Researcher: The target is a response regulatory domain-containing protein from Pseudomonadota: MDKEQPTVVVIDDDLATRESLSRLLRSVGFKVQLWRSVDEFLASGRPNGPACLVLDVRLPGRSGLDYQRELTAAETRIPVIFITGHADIQMSVQAMKGGAIKFLTKPFRDEDLLDAVQLALAQDRAWRGGL

The starting binder is a nanobody: QVQLQESGGGLVQPGGSLRLSCAASGTSFSIYGLGWYRQAPGKERELVASINIDGDPYYAESVEGRFTISRDNVKNTLYLQMNSLKPEDTAMYYCRDFMRNSWGQGTQVTVSS

Computed backbone of the complex, before any changes:
């Protein structure tokens, strides 16, 4: 059943970005979890039900791309959308080769993020419903 | 399946007002978000406003202070009150149910002298 309210997990160390994304995402009906780091998210575990992860490529300590590889190695299945304040063709290639749903450069259009989230949630539902 | 139908568009002079409606039918009303998008000729479709079941709205910067989104959960109807209309608001306006990723067919708003 796909009527369970989806959760969007946002990991970004910038308060303004977390708050802005939360306002948009909540307004379209998603539950939102906000974290400053991937370690905080991993300690909590992925949310129940359909979910996706919006992850800043640049986090204190280690990059979001490093964590994407760690999520894969830990077999944590959650679709990932990367965001970054810096355009970098090599980073976008690495992210997409690693299986990311989308790579977005700040500032991005609201509809670009919402479209990426919908695609990611559809992928997560397919993974979870395939049993 | 939810079915969405927009109405209320038309031709209006700059500074005028219009009220758009979107009726939802078919299935039970969603507990998720609803929104209005617009698409002007030659431009990509953009989010104008959205509102969740609790009435928490979000507005694009270009319309904040001029447009008001609201929903009537009993009538399964979404509204967009558009005041102080400008020529750049000219577009086809669509409603969207985010949970179902469903779109209406659109209603044209034209703001010109």

Where do they meet?

Modeller: The nanobody covers two helical stretches of the target, around Ser27 and Leu114, and nearby loops. Its CDR1 lies by target Gln5 and Gly29, CDR2 surrounds Ser27, CDR3 reaches Pro6, Val28 and Gln118, and the framework meets Arg109. Numbering is sequential along each chain, not an antibody scheme. All structures and binding effects here are computed, and none is measured.

Researcher: What does N52H/F98I do?

Modeller: Predicted affinity is far lower. In CDR2, Asn52 hydrogen-bonds to the backbone of target Arg26 and Ser27, while Phe98 in CDR3 rests against target Val28 and Leu114. The candidate cannot be placed reliably, so its contacts are unknown, and neither edit can be blamed alone.

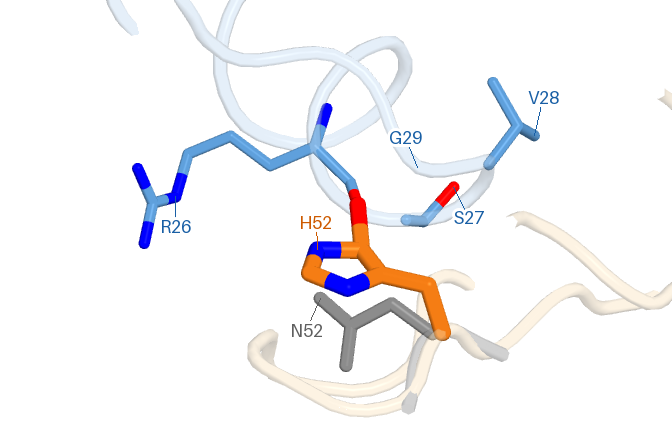
N52H beside target Arg26 to Gly29, with the old side chain gray, the new one orange and target residues blue. Only one of the repeated predictions is pictured each time, with dashes for its possible hydrogen bonds; the text counts only contacts that most of the models share.

Researcher: And G33K, in CDR1?

Modeller: It gives much lower predicted affinity. Binder Gly33 makes a backbone hydrogen bond with target Val28, and lysine yields no dependable complex. Such a close approach probably leaves little room for a long side chain.

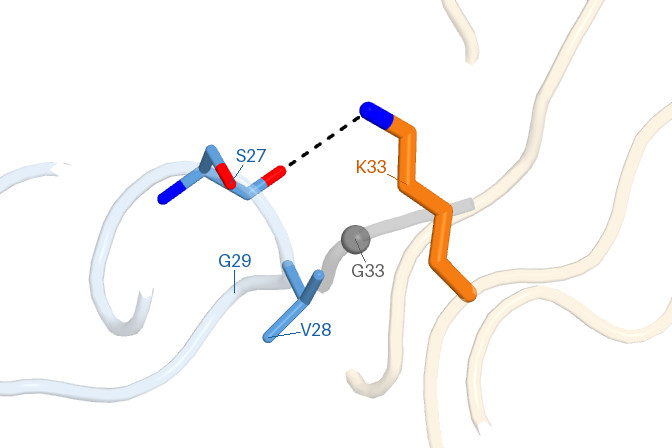
G33K with target Ser27, Val28 and Gly29.

Researcher: What about S50G, in CDR2?

Modeller: Predicted affinity is lower. Binder Ser50 sits against target Ser27 and hydrogen-bonds to it. Losing the hydroxyl may be the cost, though the candidate's placement is uncertain.

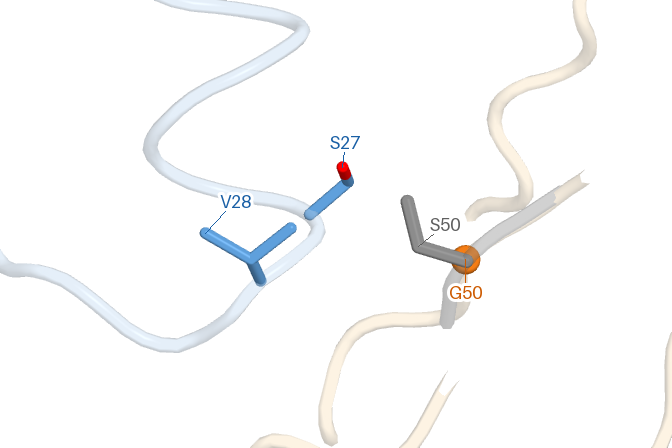
S50G laid onto the baseline pose, with target Ser27 and Val28.

Researcher: How does F98L fare?

Modeller: Far lower in predicted affinity. Besides its hydrophobic contacts, binder Phe98 has a backbone hydrogen bond with target Gln118. The leucine version has no trustworthy pose. Leucine is also hydrophobic, so the ring's size or shape seems to matter.

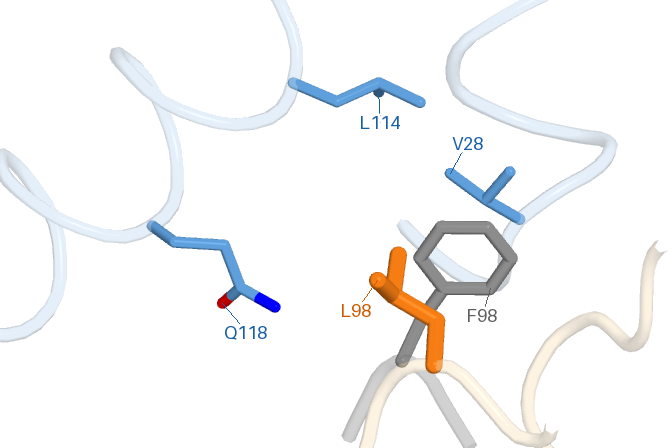
F98L with target Val28, Leu114 and Gln118.

Researcher: And R96K, in CDR3?

Modeller: Predicted affinity is higher, and this becomes the baseline. Both side chains are positive and only graze target Asp115 and Gln118, so the contacts don't explain the gain.

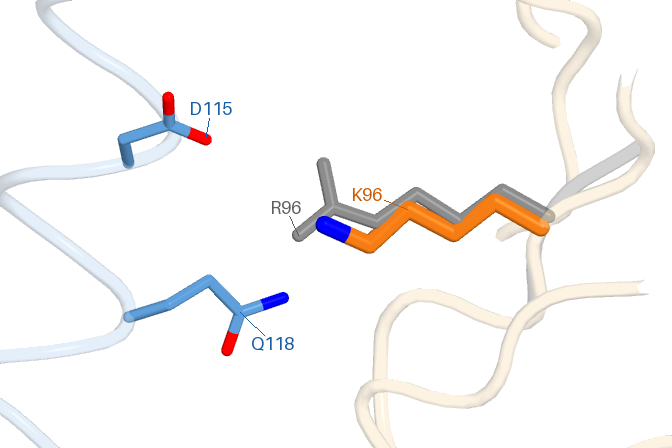
R96K with target Asp115 and Gln118.

Researcher: What does D56L do in CDR2?

Modeller: It pushes predicted affinity higher and is kept. The aspartate only skims target Ser27, whereas leucine lies against target Arg26, and binder Ile51 gains a backbone hydrogen bond with Ser27. Leucine may suit arginine's hydrocarbon stem and help seat the loop.

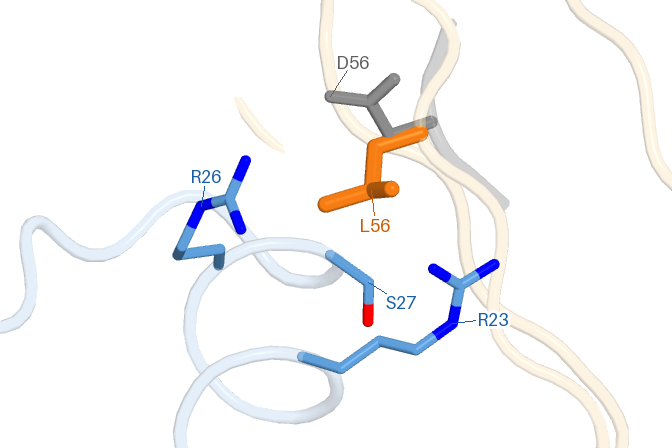
D56L with target Arg23, Arg26 and Ser27.

Researcher: And L56Y/P57T?

Modeller: Predicted affinity is much lower. In the baseline, binder Leu56 leans on target Arg26, while binder Pro57 hardly reaches target Ser27. The new contacts are unresolved. Tyrosine might be too bulky, or losing proline might loosen the loop, but the pair doesn't separate these.

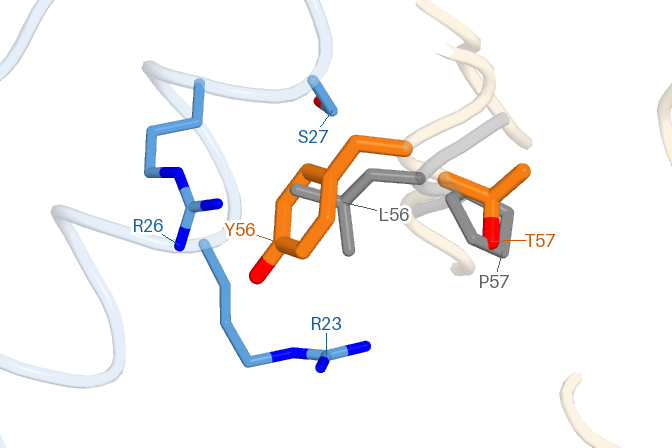
L56Y/P57T with target Arg23, Arg26 and Ser27.

Researcher: What about R100K, in CDR3?

Modeller: Predicted affinity is essentially unchanged, so the baseline stays. Arginine's salt bridge with target Asp2 goes, and lysine finds no lasting partner, while binder Leu47 gains contact with target Glu111. Perhaps the bridge is worth little, or the new contact offsets it.

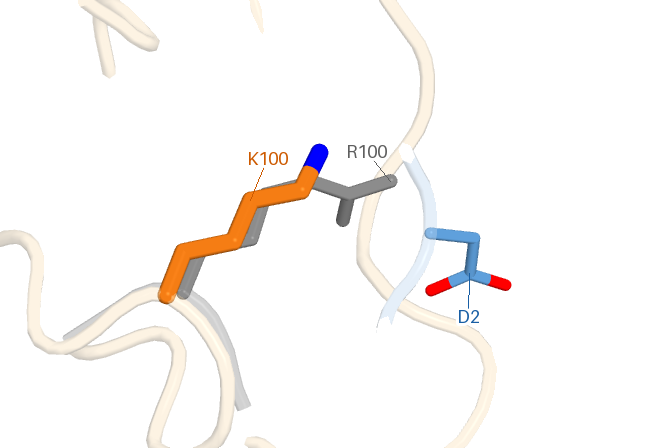
R100K with target Asp2.

Researcher: And R100F?

Modeller: This candidate has higher predicted affinity and becomes the baseline. Phenylalanine trades the bridge to target Asp2 for contact with target Lys3, plausibly along that lysine's nonpolar stem.

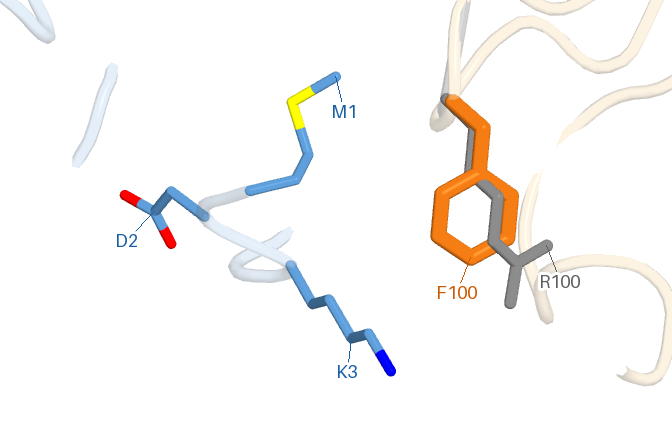
R100F with target Met1, Asp2 and Lys3.

Researcher: What happens with the reversal, K96R?

Modeller: Predicted affinity is lower, so lysine stays. Binder Lys96 now has no persistent target contact, and arginine just brushes target Asp115 and Gln118. The preference holds in both backgrounds, still unexplained by contacts.

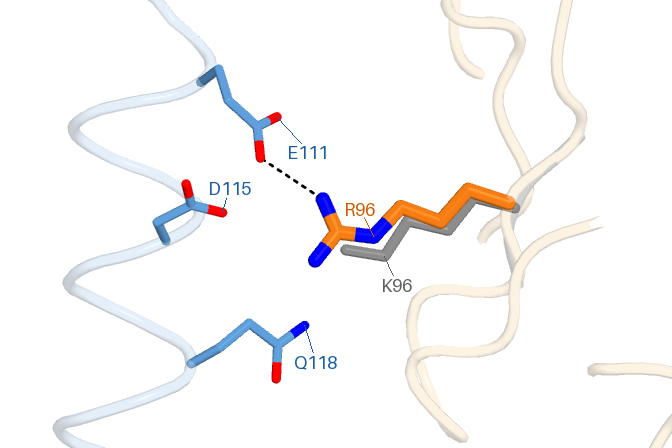
K96R with target Glu111, Asp115 and Gln118.

Researcher: And S50R?

Modeller: Predicted affinity falls far lower. Serine fits against target Ser27 with a hydrogen bond, while the arginine candidate finds no convincing arrangement. A long, charged side chain probably crowds this spot.

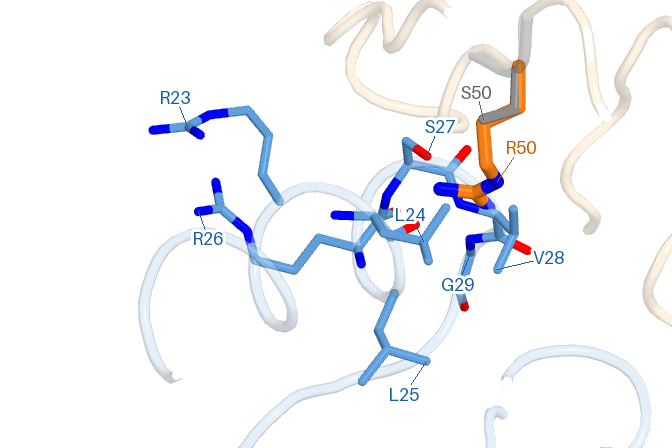
S50R laid onto the baseline pose, with target Arg23 to Gly29.

Researcher: How does Y32K/Y58H fare?

Modeller: Predicted affinity is higher, and both edits join the baseline. In CDR1, Lys32 keeps tyrosine's contacts with target Gln5 and Gly29 but loses its hydrogen bond to the target's Lys3 backbone. In CDR2, His58 still touches target Leu24 and hydrogen-bonds to target Asp110, giving up target Arg23.

Elsewhere, binder Met99 gains target Gly29 and Phe30, and binder Asn101 gains target Gln118. Binder Glu44 and Ser50 lose their packing against target Arg109 and Ser27, respectively, but keep their polar bonds. The interface may settle differently, and neither edit can be credited alone.

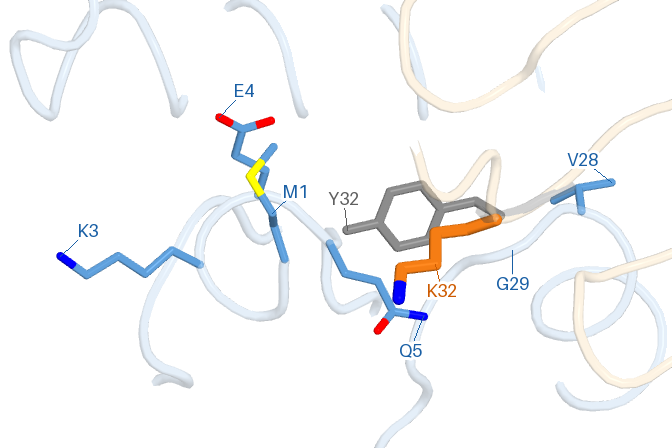
Y32K with target Met1, Lys3, Glu4, Gln5, Val28 and Gly29.

Researcher: What about M99F, in CDR3?

Modeller: Predicted affinity stays about level, and methionine is retained. Phenylalanine keeps target Pro6 but exchanges target Gly29 and Phe30 for Lys3, apparently an even trade.

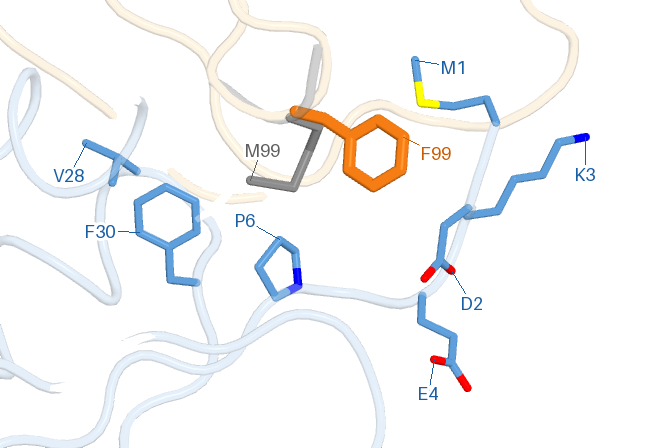
M99F with target Met1 to Glu4, Pro6, Val28 and Phe30.

Researcher: And H58Q?

Modeller: Much lower predicted affinity results. Binder His58 engages both target Leu24 and Asp110, whereas the glutamine candidate cannot be positioned with confidence. Glutamine can hydrogen-bond too, so the ring shared by histidine and tyrosine may be what is missing.

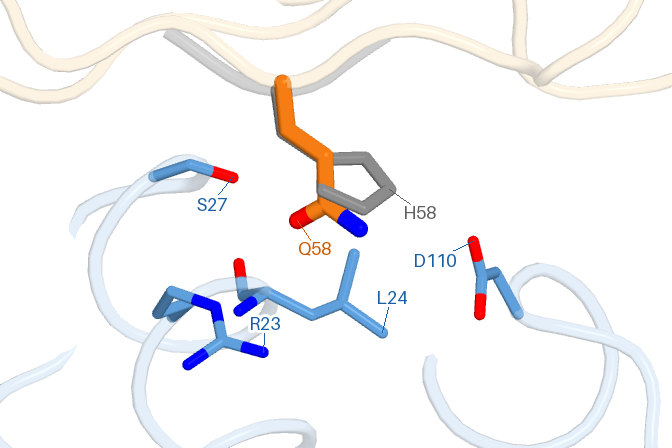
H58Q laid onto the baseline pose, with target Arg23, Leu24, Ser27 and Asp110.

Researcher: What does H58L/M99F do?

Modeller: Predicted affinity is far lower. No reliable structure emerges, but leucine's side chain cannot replace histidine's hydrogen bond to target Asp110. Since M99F alone is about neutral, H58L is the likelier cause.

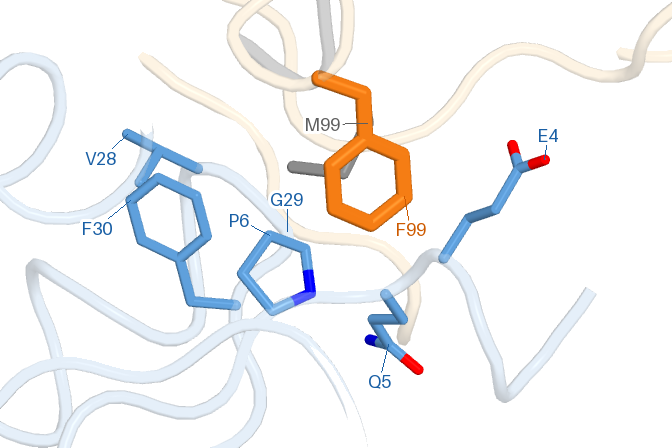
M99F laid onto the baseline pose, with target Glu4 to Pro6 and Val28 to Phe30.

Researcher: And S50Y?

Modeller: It leaves predicted affinity much lower. Serine hydrogen-bonds to target Ser27, and tyrosine's placement is undetermined. Tyrosine has a hydroxyl too, but probably on too large a side chain.

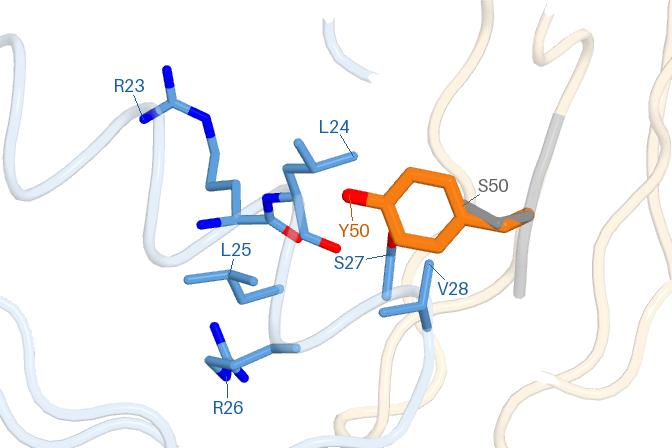
S50Y laid onto the baseline pose, with target Arg23 to Val28.

Researcher: Which design comes out best overall?

Modeller: The one carrying Y32K/D56L/Y58H/R96K/R100F, with far higher predicted affinity than the start and a confidently modelled interface. Its sequence is: QVQLQESGGGLVQPGGSLRLSCAASGTSFSIKGLGWYRQAPGKERELVASINIDGLPHYAESVEGRFTISRDNVKNTLYLQMNSLKPEDTAMYYCKDFMFNSWGQGTQVTVSS

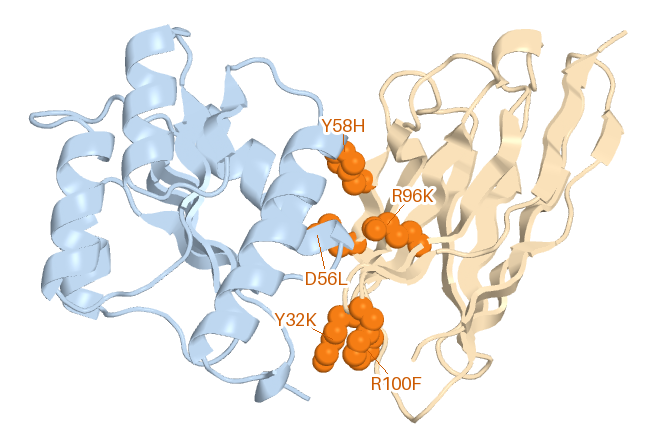
The final complex, with the target pale blue, the binder pale orange and side chains that differ from the start as orange spheres.

Researcher: So what does this target want from a binder?

Modeller: The predictions favor a CDR2 fitted closely around target Arg26 and Ser27: a small hydroxyl side chain at binder position 50, hydrogen bonds from Asn52 and the Ile51 backbone, and leucine at 56. Binder position 58 appears to need a hydrogen-bonding ring for target Leu24 and Asp110.

In CDR3, they favor phenylalanine at 98 against target Val28, and methionine or phenylalanine at 99 against target Pro6. Binder Lys96 and Phe100 also help, though neither is among the final design's main contacts. Binder Lys32, favored only as a pair with His58, covers target Gln5 and Gly29, while framework Glu44, Arg45 and Leu47 hold the target's Arg109 and Glu111.

In the binder, the predictions argue against lysine at 33, glycine or bulky residues at 50, losing the ring at 58 or 98, and the L56Y/P57T pair.